The target is a molybdopterin oxidoreductase from Eubacteriales, possibly a single domain of it, with the sequence: MKELICIVCPKGCHLKVDEENGCAVTGNGCPRGAEYGKNELLHPTRVLTSTVKVAGGLHRRLPVKTSAPIPKGMLFEAVRLLDEVRLEAPVKAGQVVVPNVLGTGADIVATRSMEKAR

The starting binder is a nanobody, numbered sequentially along its chain: QVQLVESGGGLVQAGGSLRLSCAASRSTDLVARMGWYRQAPGKQRELVADIYLFGTTNYADSVKGRFTIARDNAKNTAYLQMNSLKPEDTAVYYCNAQTVGYKNENLWGQGTQVTVSS

Here is the predicted structure of the unmutated complex.
Amino acid sequence: MKELICIVCPKGCHLKVDEENGCAVTGNGCPRGAEYGKNELLHPTRVLTSTVKVAGGLHRRLPVKTSAPIPKGMLFEAVRLLDEVRLEAPVKAGQVVVPNVLGTGADIVATRSMEKAR
Amino acid sequence: QVQLVESGGGLVQAGGSLRLSCAASRSTDLVARMGWYRQAPGKQRELVADIYLFGTTNYADSVKGRFTIARDNAKNTAYLQMNSLKPEDTAVYYCNAQTVGYKNENLWGQGTQVTVSS
Repeated sequence: MKELICIVCPKGCHLKVDEENGCAVTGNGCPRGAEYGKNELLHPTRVLTSTVKVAGGLHRRLPVKTSAPIPKGMLFEAVRLLDEVRLEAPVKAGQVVVPNVLGTGADIVATRSMEKAR
Repeated sequence: QVQLVESGGGLVQAGGSLRLSCAASRSTDLVARMGWYRQAPGKQRELVADIYLFGTTNYADSVKGRFTIARDNAKNTAYLQMNSLKPEDTAVYYCNAQTVGYKNENLWGQGTQVTVSS
């Protein structure tokens, strides 16, 4: 059972969505609230964390993440893309590695700095 | 330096077809995204279609079902098949490519004119 606030109308109904029973919605004050609750569960998003290859750095791979959650259905393709990405040291924490990944509006960013090996 | 080489524009009657191509010359960075924007006189440049390395595509609503984008990753070349052309498709079409890696770049072609007569 998942809980969320309906934003379809000014009431702000507290919805309960039963993901194990066809995403049945309760707590809605109108039929549009039921549809809203169902759609929110059917379109899940996640922050992706992964690594990318780095040349010339103290380590061979650098941790990265999405700057915002992206659709769960895009995670596999994002990981495939990141397997092909190659950075060159130095890298700064927060540096954008892939802008607007897969058209999602989120970036892939470095979560740690990496200095250049000598 | 990566350069974009565009071809395939021209004059065509309404209902006809054209195929644009765009090749990214020699690149040491990964070409993560390729696509086309178009700009008609007095209008802002708008996305027509793009394609990511492993097949995610996006299309402007005005071209869905009529235009198809594809890419050949071995040649770093994208193709835009434009079918059922309408006079409102008349514009300069600019190839765009996004590289990722050492330096993230957005690269633009010189533009090719597409003119659709009634």

All structures and effects described here come from comparing computer predictions, and none has been measured.

The first mutant, N104G in the binder's CDR3, sends computed binding sharply down. N104 hydrogen-bonds to the backbone of target V96 and V97, in a loop. Glycine has no side chain to make such bonds, and the binder no longer settles reliably on the target. The asparagine probably helps anchor CDR3, and it is retained.

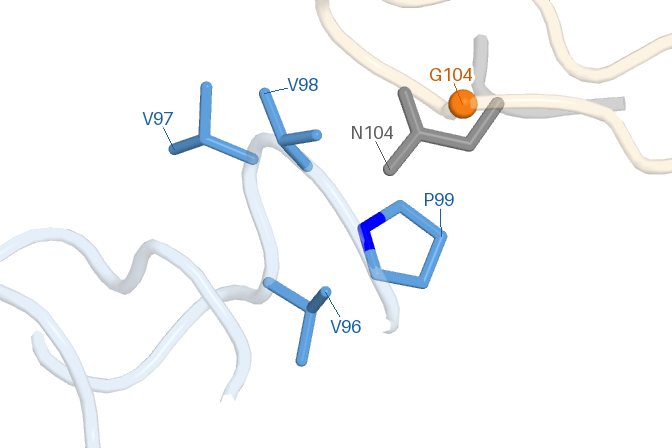
N104G beside target V96, V97, V98 and P99, with the old side chain in gray, the new one in orange and target residues in blue. Here and below, any dashes link polar atoms that lie close in one sampled model; the text goes by what most predictions agree on, which may be fewer bonds.

With N104F, computed binding also falls, though less steeply, and the placement is again uncertain. Phenylalanine supplies bulk but cannot replace the amide's hydrogen bonds, which suggests that filling the space is not enough. The starting sequence remains the best design so far.

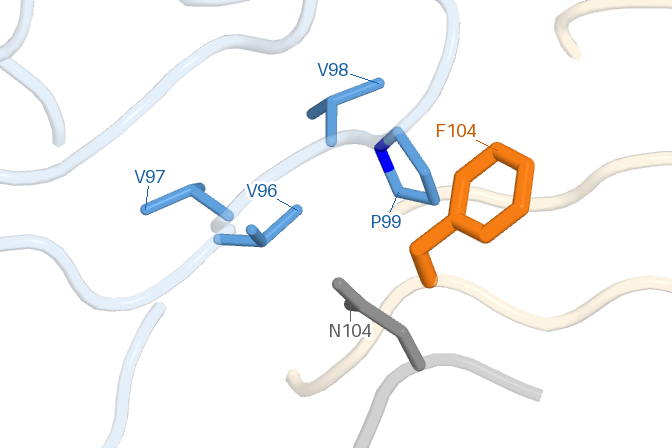
N104F with target V96, V97, V98 and P99.

Y52H, in CDR2, raises computed binding. The tyrosine rests against target L102 and hydrogen-bonds to the backbone of target G103, whereas histidine keeps only the L102 contact. The smaller ring may fit this loop more comfortably, but the contacts alone do not explain the gain. H52 is carried forward.

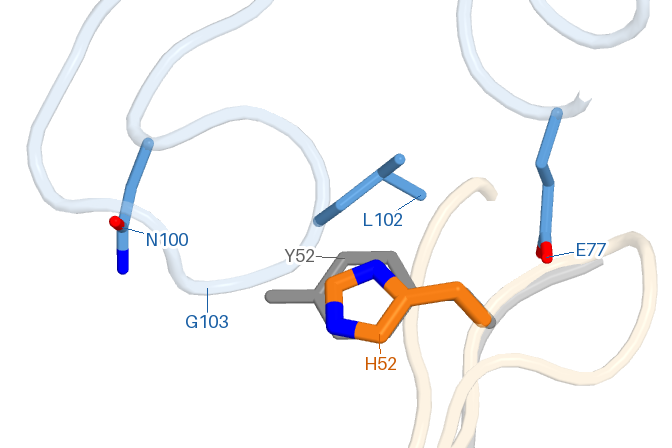
Y52H near target E77, L102 and G103.

Computed binding rises again with T56R, also in CDR2. Threonine hydrogen-bonds to E77 on the target's helix and touches target L102. Arginine instead lies along target M74 and E77 and forms a salt bridge with the glutamate. Binder F54 loses contact with target E77 and L81, and binder G55 loses a backbone hydrogen bond to E77. The charge pairing and the packing of the long side chain apparently outweigh these losses, and R56 is kept.

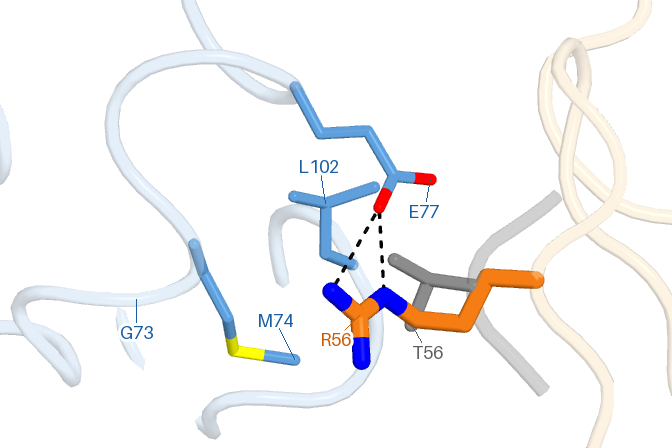
T56R with target M74, E77 and L102.

The CDR3 mutation Q98R produces a large drop in computed binding. Glutamine sits against target P99, but with arginine the prediction finds no dependable arrangement of the complex. A longer, charged side chain may be hard to accommodate beside this nonpolar residue. Q98 stays.

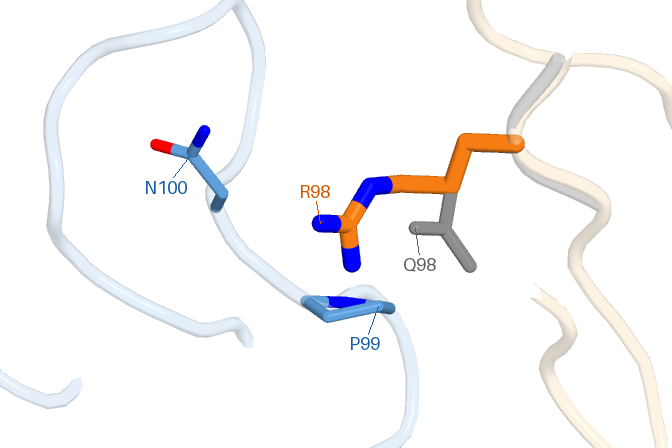
Q98R, laid onto the earlier design's pose, near target P99 and N100.

The next mutant combines L53F in CDR2 with Y102N in CDR3, and computed binding goes up. L53 touches target L81 and E84, while phenylalanine touches only L81. Y102 lies against target E88, while asparagine contacts both L87 and E88 in that strand and hydrogen-bonds to the E88 backbone. Elsewhere, binder L30 and A32 reach target L81, and binder G101 forms a backbone-to-backbone hydrogen bond with target V97, as binder N104 gives up its own bond to V97. This mutant alone cannot apportion the credit, and both mutations join the best design so far.

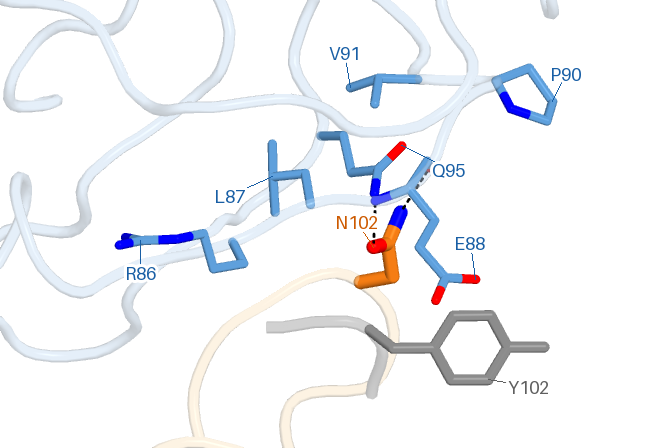
Y102N with target R86, L87 and E88.

Reversing one of them, N102Y, lowers computed binding. Tyrosine touches target E88 but loses the backbone hydrogen bond and the L87 contact. The bond from binder G101 to target V97 disappears too, and binder F54 replaces A32 against target L81. N102 therefore contributes in its own right, probably because a small polar side chain lets CDR3 lie close to the target's backbone, and it is retained.

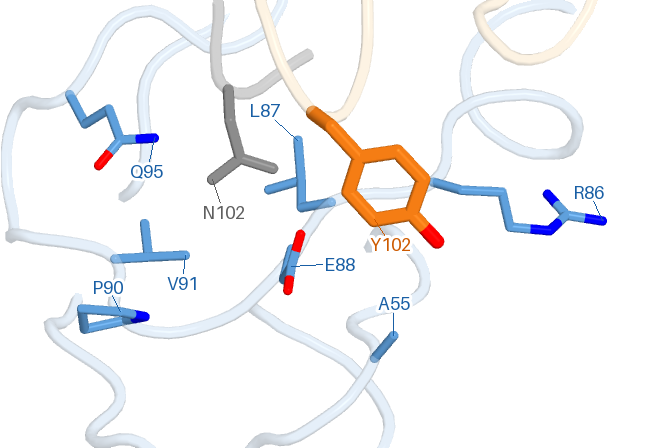
N102Y with target R86, L87 and E88.

When H52Y and F54V are made together, computed binding declines. Y52 recovers the hydrogen bond to target G103, and V54 touches target R80 and L81 where phenylalanine touches only R80. However, binder A32 and F53 leave target L81, and binder G101 loses its bond to target V97. The earlier preference for histidine suggests that Y52 shares the blame, but the two effects are not separated here. Neither mutation is kept.

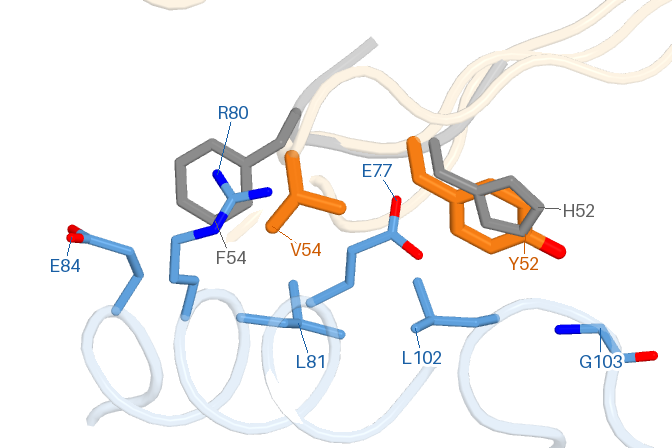
H52Y and F54V near target R80, L81, L102 and G103.

G101F, in CDR3, drives computed binding far down. Glycine pairs its backbone with that of target V97, whereas the phenylalanine mutant has no reliable placement. Such a close approach plausibly leaves little room for a ring, or requires a conformation that glycine adopts most easily. G101 remains.

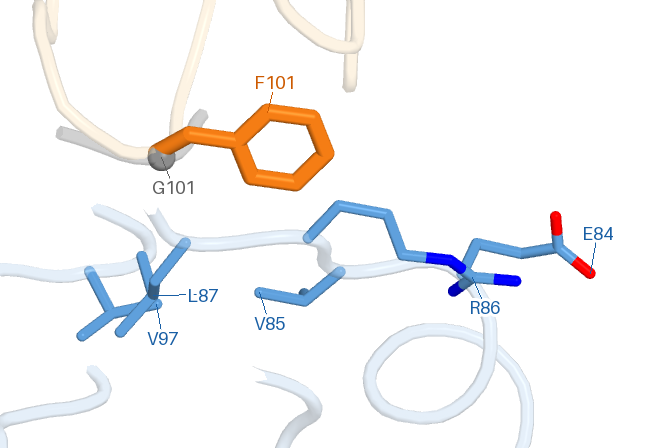
G101F among target V85, R86, L87 and V97.

Removing the side chain at binder position 52, with H52G, reduces computed binding. Histidine leans on target L102, but glycine makes no consistent contact, and a new contact between binder F54 and target L81 does not compensate. The position seems to need a side chain that covers L102, with histidine's ring a better fit than tyrosine's. H52 stays.

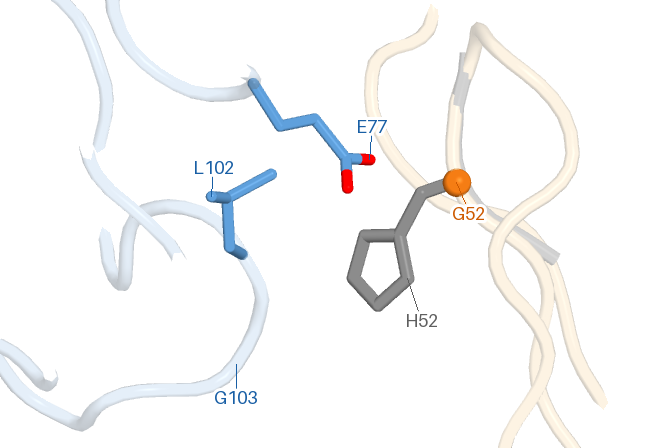
H52G near target E77, L102 and G103.

Computed binding goes down with F54I in CDR2. Isoleucine keeps phenylalanine's contact with target R80 and adds target E77, L81 and L102. Yet binder A32 leaves target L81, binder G101 loses its bond to target V97, and binder N102 no longer touches target L87. The branched side chain may shift the whole binder, so that local gains cost contacts in the other loops. F54 is retained.

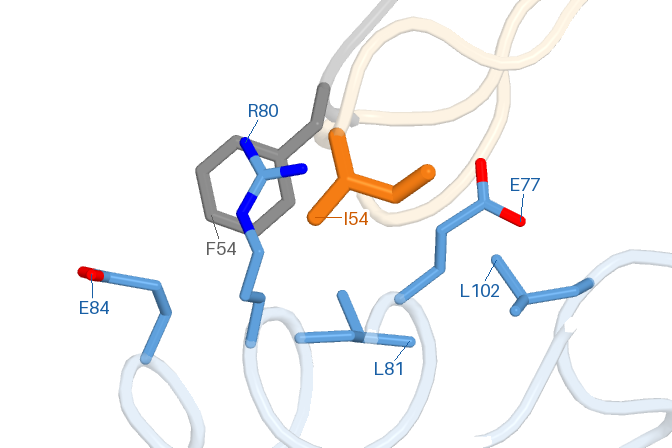
F54I with target E77, R80, L81 and L102.

G101P likewise brings computed binding down. Proline nestles against target V85, R86, L87 and V97, and binder Q98 gains a hydrogen bond to the backbone of target P99. However, glycine's backbone bond to V97 is lost, along with the contact between binder A32 and target L81. Proline has a constrained backbone and no amide hydrogen, and its extra packing seems a poor substitute for that pairing. Glycine is kept.

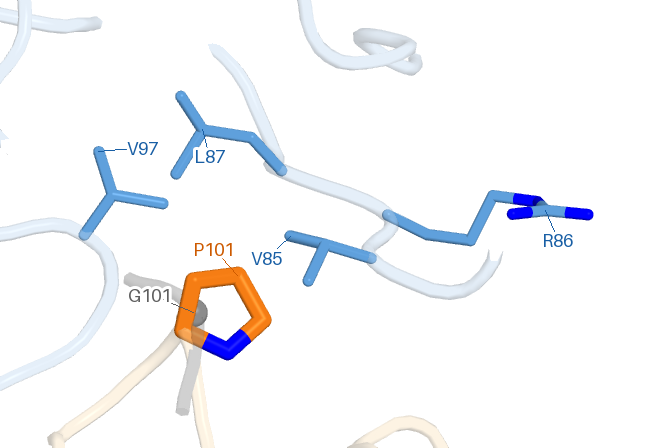
G101P among target V85, R86, L87 and V97.

The reversion F53L leaves computed binding essentially unchanged. Leucine touches target E84 in place of L81, and binder L30 also loses L81. This suggests that the earlier double mutant owes its gain mainly to N102. The best design so far keeps F53.

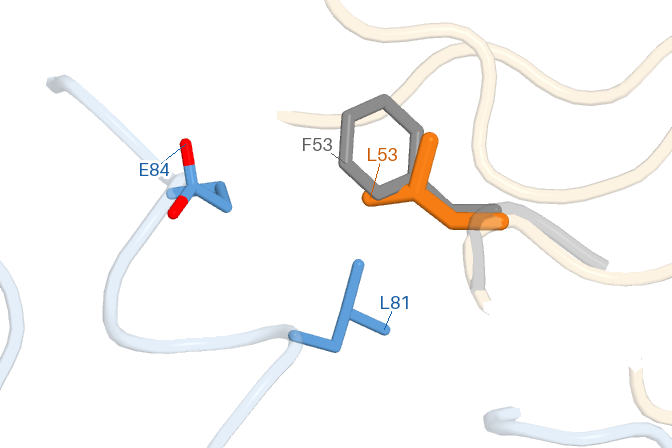
F53L beside target L81 and E84.

F53H also makes little difference to computed binding. Histidine preserves the contact with target L81 and adds a hydrogen bond to target E84. Binder L30 gains target V85, while binder F54 replaces A32 against L81. These exchanges appear to balance, and F53 stays at what seems a tolerant position.

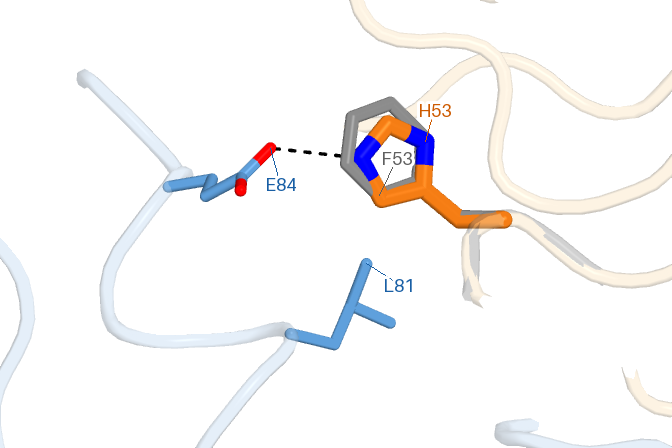
F53H beside target L81 and E84.

With N104L, computed binding decreases. Asparagine now hydrogen-bonds to the backbone of target V96 and touches target P99. Leucine touches both but cannot make the bond, and binder F54 again replaces A32 against target L81. Since leucine is close to asparagine in size, this result, like those for glycine and phenylalanine, points to the polar amide as the important feature. N104 is retained.

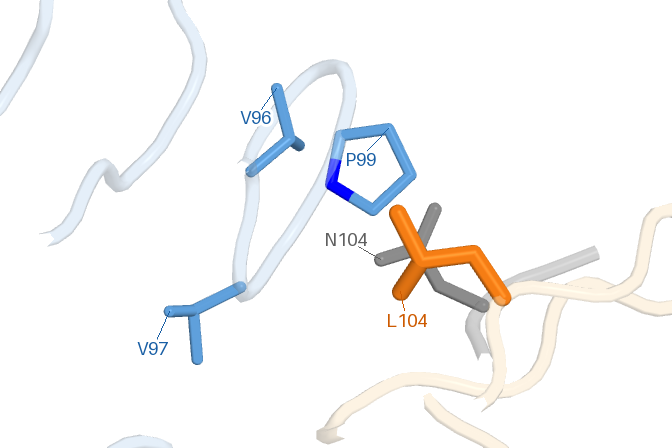
N104L with target V96, V97 and P99.

Pairing G101A with N102D causes a steep fall in computed binding. The original residues hydrogen-bond to the backbone of target V97 and E88, respectively, but the mutant has no trustworthy placement. Alanine may crowd the approach to V97, and aspartate puts a negative charge near E88 while removing a hydrogen-bond donor. Either or both could be responsible, and neither is kept.

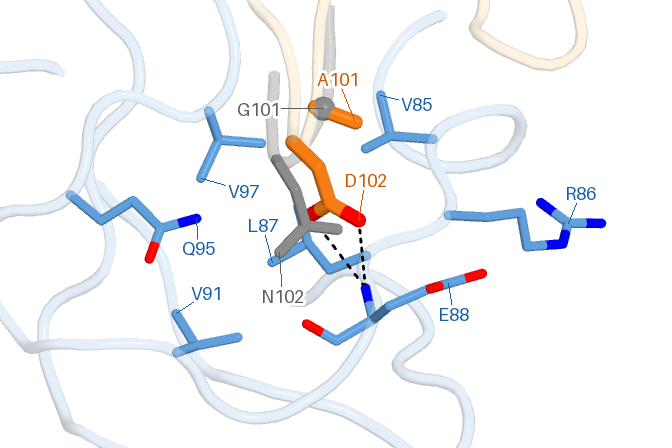
G101A and N102D near target L87, E88 and V97.

The best design overall carries Y52H, L53F, T56R and Y102N. Its interface is confidently predicted, and its computed binding is far above that of the start. Its sequence is: QVQLVESGGGLVQAGGSLRLSCAASRSTDLVARMGWYRQAPGKQRELVADIHFFGRTNYADSVKGRFTIARDNAKNTAYLQMNSLKPEDTAVYYCNAQTVGNKNENLWGQGTQVTVSS

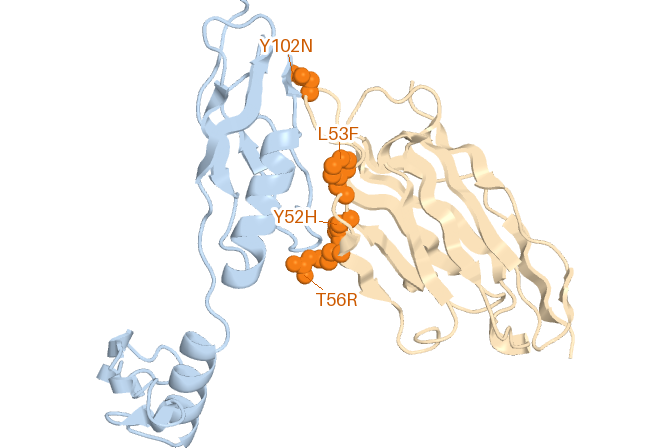
The final complex, with the target in pale blue, the binder in pale orange and the side chains that differ from the start as orange spheres.

The predictions favor a binder that covers the target's helix with CDR1 and CDR2 while CDR3 hydrogen-bonds to the neighboring backbone. On the helix side, they favor a long, positive side chain at binder position 56 for target E77 and M74, phenylalanine at 54 against target R80, and a compact ring at 52 against the loop residue L102 of the target. Binder L30, A32 and F53 cover target L81, although leucine or histidine serves about equally well at 53. In CDR3, the preference is for glycine at 101 to pair with target V97, and for small neutral amides at 102 and 104 to bond to the backbone of target E88 and V96. Binder Q98 and V100 lie against target P99 and V98, respectively.

The predictions disfavor arginine at binder position 98, phenylalanine or proline at 101, tyrosine at 102, alanine at 101 combined with aspartate at 102, and loss of the amide at 104. In CDR2, they argue against glycine or tyrosine at 52 and isoleucine at 54. Extra contacts at a mutated residue do not by themselves raise computed binding, particularly when they cost CDR3 its hydrogen bonds to the target's backbone.